# Mutational analysis of a nanobody designed against UDP-N-acetylglucosamine 2-epimerase

The target was UDP-N-acetylglucosamine 2-epimerase from Coriobacteriaceae, possibly a single domain of the enzyme, and the binder was a 117-residue nanobody (VHH).

Target sequence: MVDSIQDVCFAGDGRLRLLIVVGTRPEIIRLSEVIKKCRRHFDCLLAHTGQNYDYTLNGIFFRDLGLDDPDVYLDCAGDDLGSSIGNIIDRSYKLMAWVKPDALLVLGDTNSCLSAIPAKRLHIPIFHMEAGNRCR

Starting nanobody: DVQLVESGGGVVQPGGSLRLSCVASGYTFSLLIFGWYRQAPGKEREKVAHIDRSGEAFYADSAKGRFTISRDESKNTVYLQMNSLRPEDTAAYYCRAHLKDERSYYWGQGTLVTVSS

Predicted structure:
Amino acid sequence: MVDSIQDVCFAGDGRLRLLIVVGTRPEIIRLSEVIKKCRRHFDCLLAHTGQNYDYTLNGIFFRDLGLDDPDVYLDCAGDDLGSSIGNIIDRSYKLMAWVKPDALLVLGDTNSCLSAIPAKRLHIPIFHMEAGNRCR
Amino acid sequence: DVQLVESGGGVVQPGGSLRLSCVASGYTFSLLIFGWYRQAPGKEREKVAHIDRSGEAFYADSAKGRFTISRDESKNTVYLQMNSLRPEDTAAYYCRAHLKDERSYYWGQGTLVTVSS
């Protein structure tokens, strides 16, 4: 678990260090074009919470959307929703403390946005993308 | 296509120091992120430190305050200065290069460090 977090780092090439956290197929679909743009313009890392047991299919899903695989999987699925929520907070904290992003990007109204809790405590600016957006 | 050659390992007494070197070739040095990893017999490989393209260094808790990673662009070399060595630092130490945009990792052959009296 900790080993996968320790495998990732930003390039440190002078561009803004942006961490994006996603965890479900709807999030990834809605953010897919944003992710592509962020990877082109920023020093970007994509983390997948792994909050569902459908972990092995996510790689195929990313490829079908034209996305590179996540840079790190956090393996946050627990025995129930509560433990999965706890894992998202804990492991996203450890990731951010390790890689030290300049900013976090999450989709609102999702479990992945729970990563904003440790980001706020680490003083990392947060970009919340609007969820559920018929009007935005 | 990135080649990494580690050196500087050896036998040292507790409290001693060693400097490990990793010479990189086969790619533009300034575009690579480097790390040092170690593996003790019967244990999983663990991270020690890494240094990004800007020269900012990051350390595992086990290394903080004792180890320093650095990079020398003129020699295409990454160093790990290890001070205040302890028996639990005994391991094979591996250099890793990471080419982030291609999501590629390259490993050296390792150099053995033994800390014993």

The site centred on the target's V8–D13 loop. Around it lay helical residues D3, Q6, D7, R39, W98 and V99, strand residues R17 and L45, loop residue K100 and the acidic D68–D71 stretch. Numbering is sequential along each chain and follows no antibody scheme.

All structures and effects on binding were computational predictions, best read as informed estimates, and none was measured. Every mutation was in the nanobody, and each mutant was compared with the reference, the best design up to that point.

## 1. I33->V + F58->L

I33->V + F58->L underperformed the starting design in silico. In the reference, I33 (CDR1) rested against target C9 and A11, and F58 (CDR2) against target K100. Both mutations reduced hydrophobic bulk, and the mutant could not be placed reliably, leaving their separate effects unresolved.

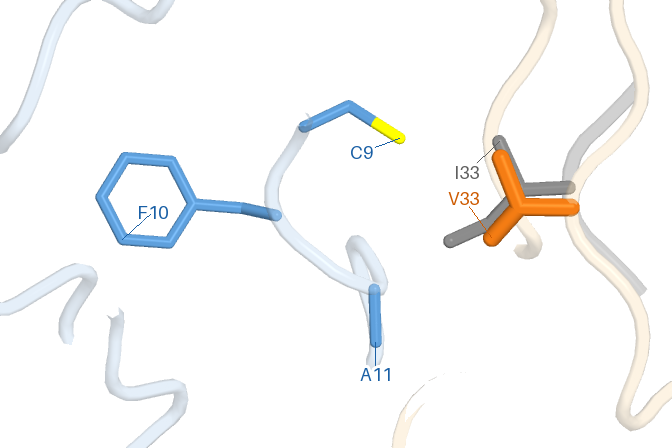
I33->V is shown near target C9, F10 and A11, with the old side chain gray, the new one orange and target residues blue. Dashes in these pictures mark polar contacts in a single prediction; a bond that most other predictions lack is treated as absent in the text.

## 2. I33->V

I33->V alone was predicted to be neutral and was not retained. The shorter valine kept target A11 but lost C9, while nanobody F58 gained contact with target W98. Nanobody D101 formed a salt bridge with target R15 but also approached the like-charged D13. This tolerance suggested that F58->L, alone or in combination, had harmed mutant 1.

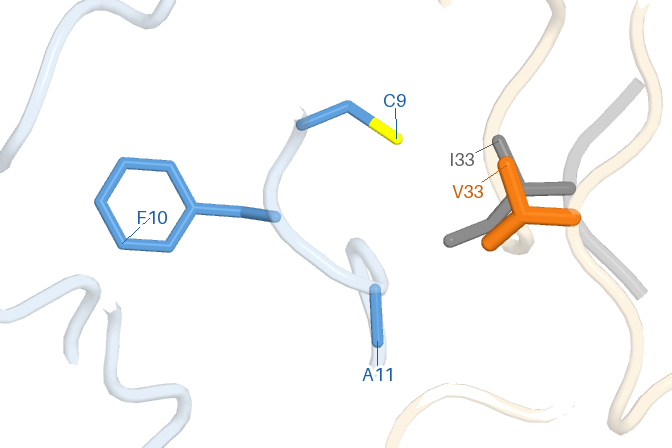
I33->V is shown with target C9, F10 and A11.

## 3. R53->P + Y59->F

The predicted effect of R53->P + Y59->F was negative. In CDR2, R53 had lain against target A11 and D13, with a backbone hydrogen bond to the former and a salt bridge to the latter. Y59 only grazed target W98. Proline lacks both a charge and a backbone NH, making it the likelier cause, although no dependable complex emerged to check this.

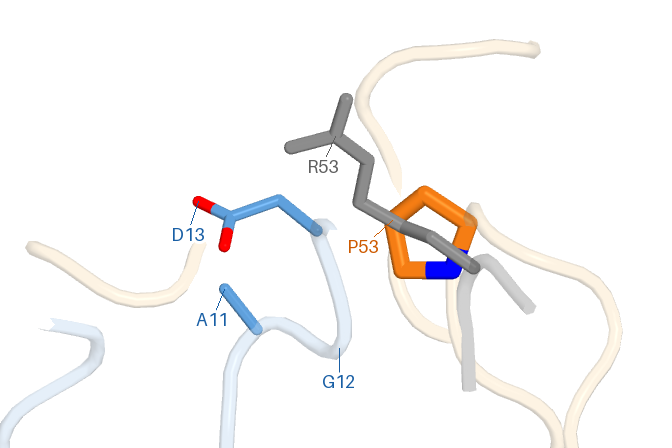
R53->P is shown with target A11, G12 and D13.

## 4. I33->M

Predicted affinity decreased with I33->M, and the binding mode became uncertain. Isoleucine and valine, both compact and β-branched, had been accommodated beside target A11. The longer, more flexible methionine may have fitted poorly against this loop.

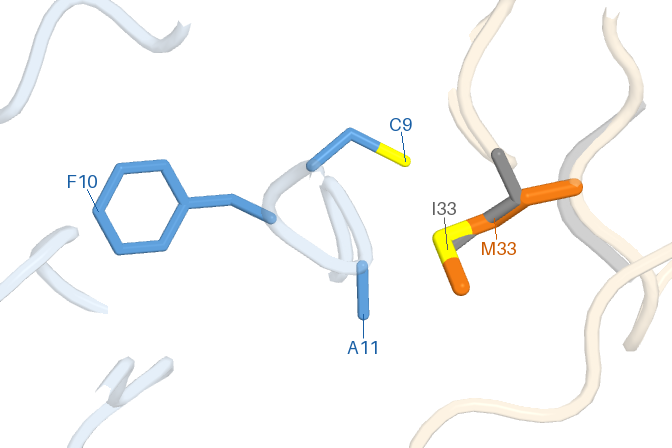
I33->M is shown beside target C9, F10 and A11.

## 5. D52->F + D101->E

D52->F + D101->E was predicted to be deleterious. D52 (CDR2) had sat against target G12, whereas D101 (CDR3) made only marginal contact with target R15. The mutant had no well-defined pose. An aromatic ring beside the loop backbone was the more drastic change, but the longer acid could also have contributed.

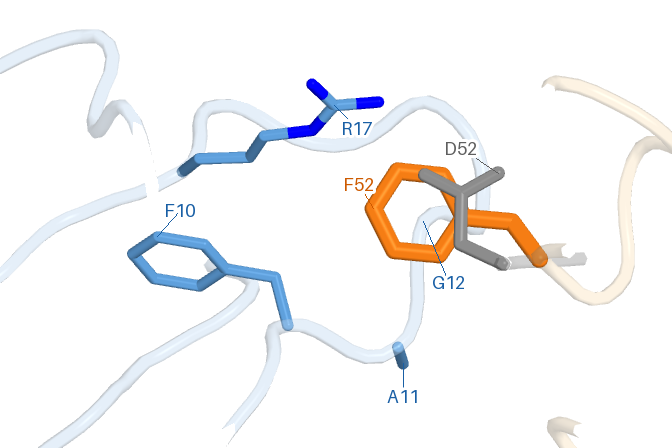
D52->F is shown with target F10, A11, G12 and R17.

## 6. Y105->A

Y105->A underperformed in silico and gave no trustworthy complex. Y105 (CDR3) had hydrogen-bonded to the backbone of target D7. Alanine's methyl group cannot form such a bond, and removing the ring may also have left CDR3 less well supported.

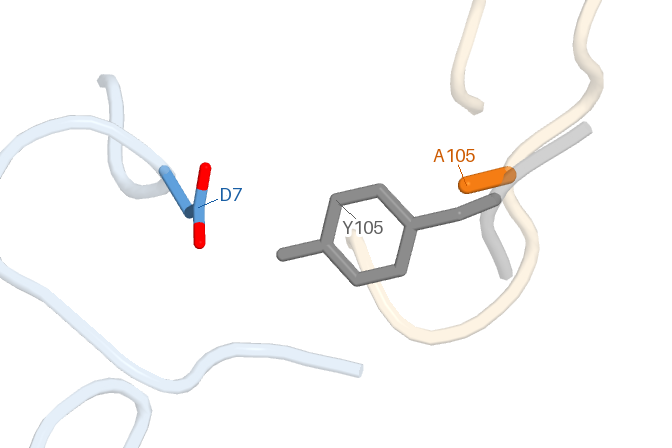
Y105->A is shown with target D7.

## 7. D52->Y + K100->Q

For D52->Y + K100->Q, the predicted effect was negative, with no reliable placement. Nanobody K100 (CDR3) had contacted target F10, A11 and L45, formed a salt bridge with D43 and hydrogen-bonded to the C44 backbone, despite lying near the positive R39. Glutamine removed its charge, while tyrosine put a ring beside target G12. Either could have been responsible.

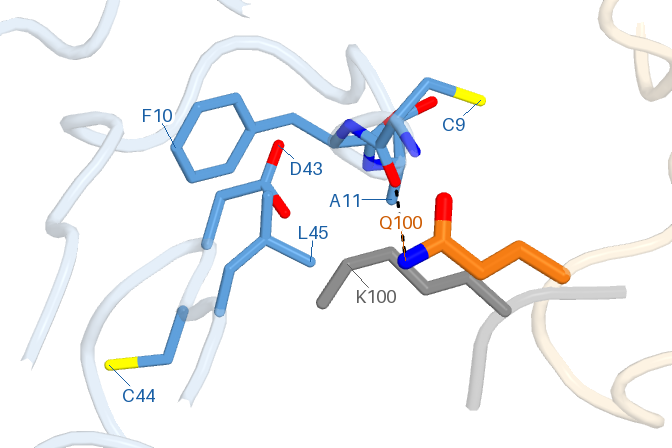
K100->Q is shown with target C9, F10, A11, D43, C44 and L45.

## 8. D52->F

On its own, D52->F decreased predicted affinity and again left the pose unresolved. It was therefore sufficient to explain the decline of mutant 5. A rigid ring was perhaps too bulky for the space that aspartate had occupied against target G12, which might also apply to the tyrosine in mutant 7.

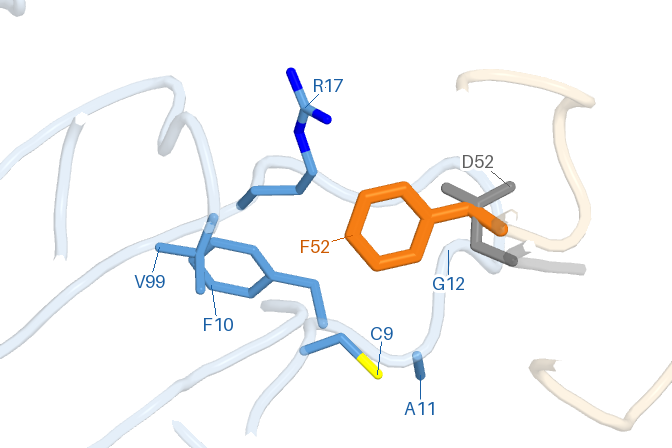
D52->F is shown among target C9, F10, A11, G12, R17 and V99.

## 9. D52->L + Y59->F

D52->L + Y59->F outperformed the starting design in silico by a wide margin and became the reference. Where aspartate had met only target G12, L52 also reached C9 and A11. F59, like the tyrosine before it, just brushed target W98, and nanobody framework residue Y37 gained a hydrogen bond to target D7.

Leucine is branched like aspartate but nonpolar, so it plausibly covered these small residues without burying a charge or requiring room for a ring. The contacts pointed to L52, but it was not tested alone.

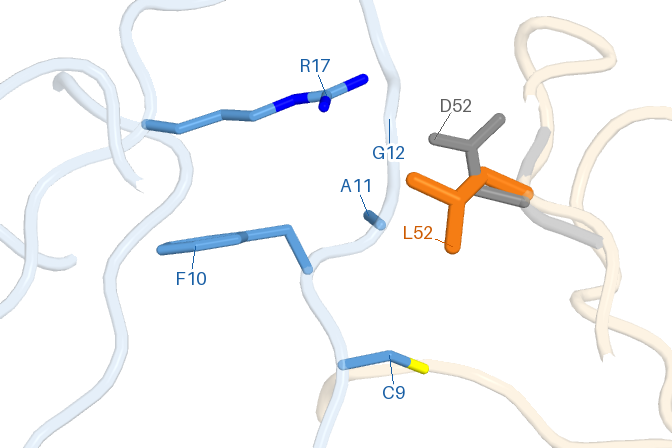
D52->L is shown with target C9, F10, A11, G12 and R17.

## 10. Y105->K

Y105->K was predicted to be neutral and was not kept. In this reference, Y105 only skimmed target D7, and lysine found no stable partner. There may have been little left to lose here, unlike in mutant 6, where the tyrosine had still made a hydrogen bond.

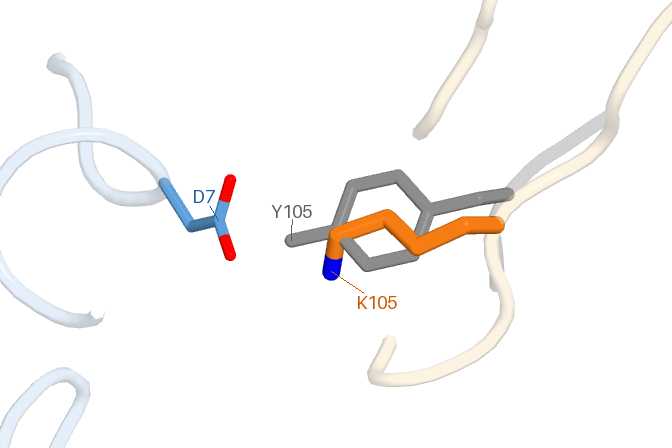
Y105->K is shown near target D7.

## 11. R96->L

Predicted affinity increased with R96->L, which was carried forward. R96 (CDR3) had formed a salt bridge with target D7, whereas leucine made no persistent target contact. Elsewhere, nanobody R103 settled against target D68, and nanobody E44 no longer lay close to the like-charged target D3.

The local contacts did not explain the gain. The salt bridge may have barely repaid the cost of desolvating its charges, or leucine may have favored a better CDR3 conformation.

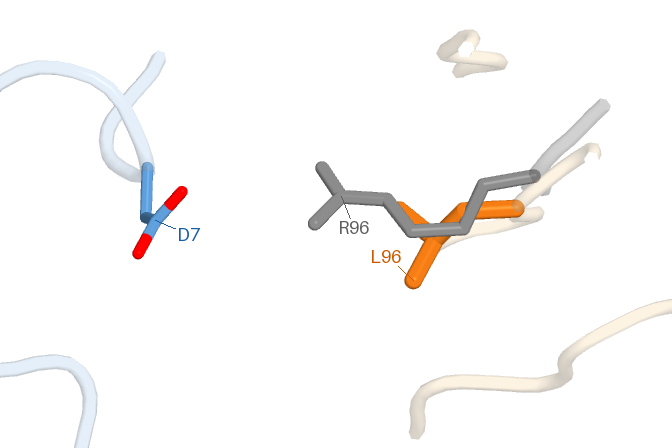
R96->L is shown with target D7.

## 12. E56->I + Y105->A

E56->I + Y105->A was predicted to be strongly deleterious, and no credible complex was obtained. Isoleucine could not maintain the salt bridge between E56 (CDR2) and target R17. Y105 no longer had a consistent target contact, which cast suspicion on the lost acid, but Y105->A had itself been unfavorable earlier.

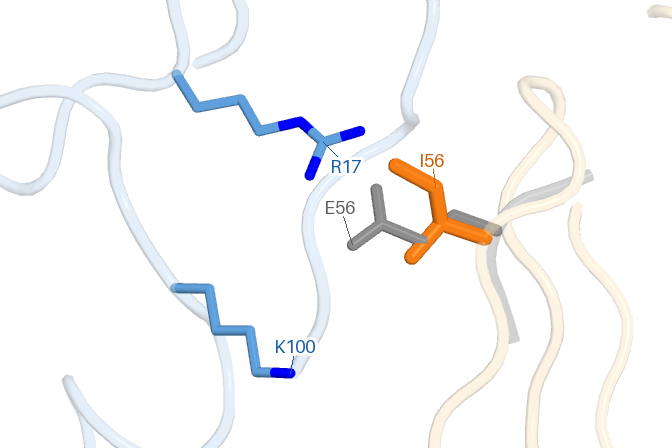
E56->I, overlaid on the reference pose, is shown with target R17 and K100.

## 13. I33->V + Y105->K

The predicted effect of I33->V + Y105->K was positive, and this mutant became the reference. V33 kept target A11 and released C9, while K105 lightly touched target D7. Nanobody K100 exchanged its hydrogen bond to the target C44 backbone for one to the C9 backbone, and no longer lay near target R39.

Relief of that repulsion may have helped. Each mutation had been neutral in an earlier background, so the gain could not be assigned to either.

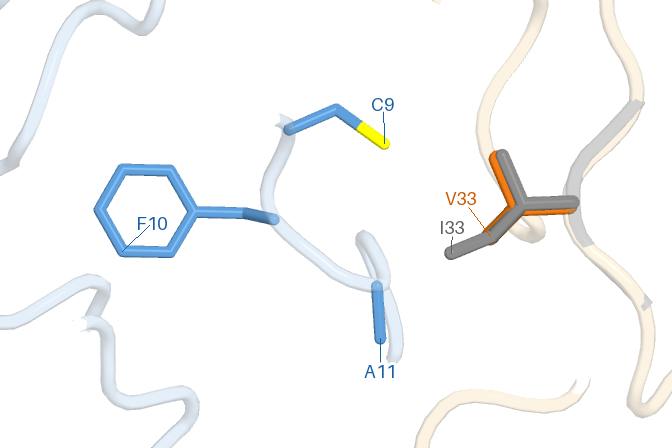
I33->V is shown against target C9, F10 and A11.

## 14. V33->Y + R53->Y

Predicted affinity decreased sharply with V33->Y + R53->Y, and the pose was undetermined. Both original residues had contacted target A11, and R53 had also paired with target D13. Two large rings may have crowded the loop, and tyrosine could not replace the salt bridge. Their shares of the loss were not separable.

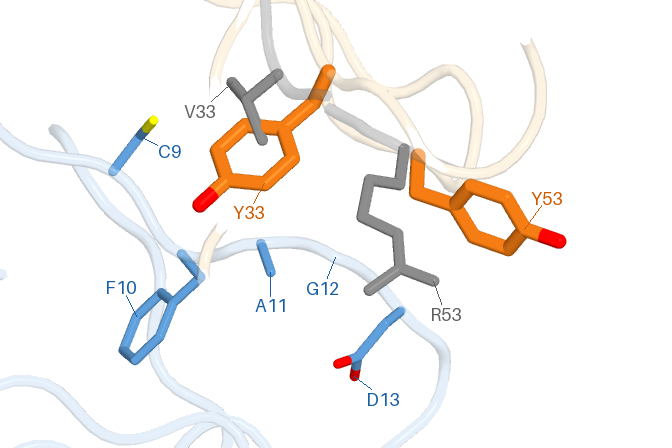
V33->Y and R53->Y are shown with target C9, F10, A11, G12 and D13.

## 15. V33->I + E56->D

V33->I + E56->D underperformed in silico. I33 regained target C9, and D56 preserved the salt bridge with target R17. Nanobody L52 added contact with target F10, while S54 met target G12 and hydrogen-bonded to R17. However, nanobody K100 lost its bond to the target C9 backbone, and R103 left target D68, though also the repulsive R39.

The shorter acid may have drawn CDR2 inward at the expense of CDR3, or isoleucine may have disturbed nanobody K100. The added contacts brought no net predicted benefit.

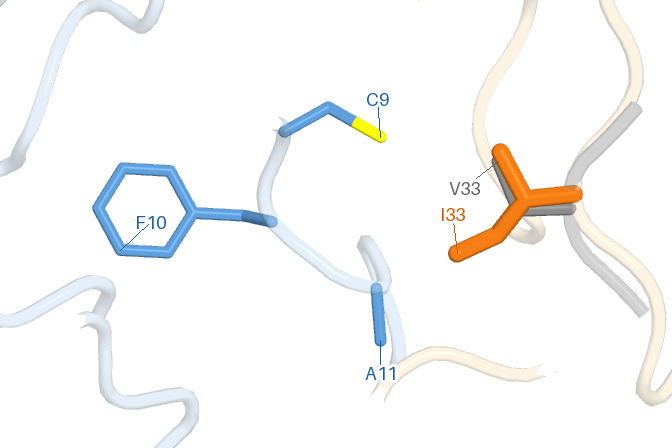
V33->I is shown with target C9, F10 and A11.

## 16. L52->A + F58->H

L52->A + F58->H had a large negative predicted effect and yielded no convincing pose. L52 had covered target C9, A11 and G12, and F58 had lain against target W98 and K100. Alanine is much smaller than leucine and histidine more polar than phenylalanine, so either or both nonpolar patches may have been weakened.

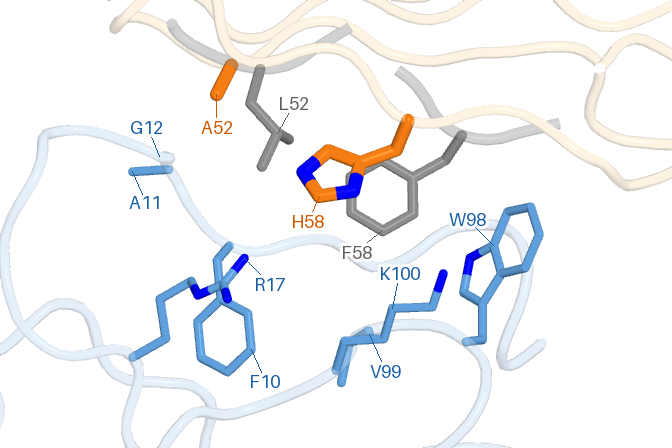
L52->A and F58->H are shown with target F10, A11, G12, R17, W98, V99 and K100.

## 17. E56->R

E56->R was predicted to be severely deleterious, with no reliable binding mode. It replaced the acidic partner of target R17 with a positive charge, presumably turning attraction into repulsion. This single mutation supported a need for an acid here, consistent with mutant 12.

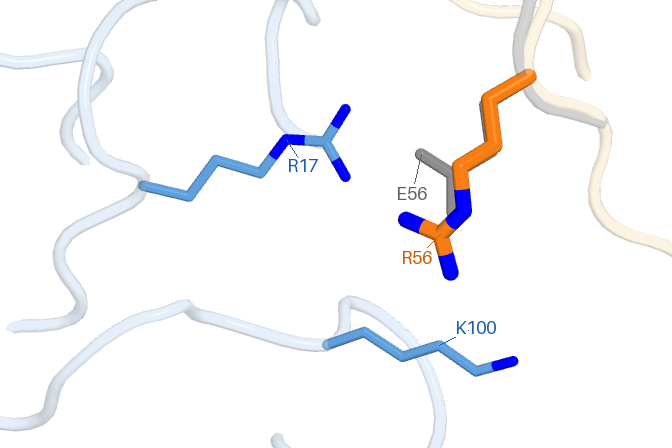
E56->R, overlaid on the reference pose, is shown with target R17 and K100.

## Final design and target preferences

The best design was mutant 13, carrying I33->V + D52->L + Y59->F + R96->L + Y105->K. It far outperformed the starting design in silico, and its interface was predicted with confidence.

Final nanobody: DVQLVESGGGVVQPGGSLRLSCVASGYTFSLLVFGWYRQAPGKEREKVAHILRSGEAFFADSAKGRFTISRDESKNTVYLQMNSLRPEDTAAYYCLAHLKDERSKYWGQGTLVTVSS

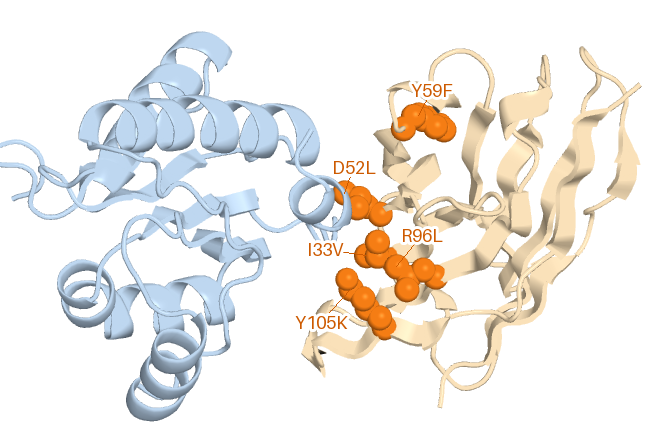
The final complex is shown with the target pale blue, the nanobody pale orange and side chains that differ from the start as orange spheres.

The predictions favored close, nonpolar coverage of the target's C9–G12 stretch, with leucine at nanobody position 52 and a compact β-branched residue at 33. Charge complementarity bordered this patch: nanobody E56 paired with target R17, and R53 with target D13. Nanobody R53, S54 and K100 also hydrogen-bonded to the loop backbone, and aromatic F58 lay against target W98 and K100. The roles of nanobody R53, F58 and K100 were inferred from contacts and double mutants only.

Unmutated nanobody residues completed the modelled interface, with Y37 at target D7, K47 at Q6 and W98, H50 at C9 and W98, and R103 at D68, D69 and D71. Position 96 did better with leucine than with an arginine bridging to target D7, and 105 accepted tyrosine or lysine.

The predictions argued against phenylalanine at 52, methionine at 33, arginine at 56 and, at least in the starting background, alanine at 105. Less directly, they disfavored tyrosine or alanine at 52, tyrosine at 33, and replacing nanobody R53, E56, F58 or K100.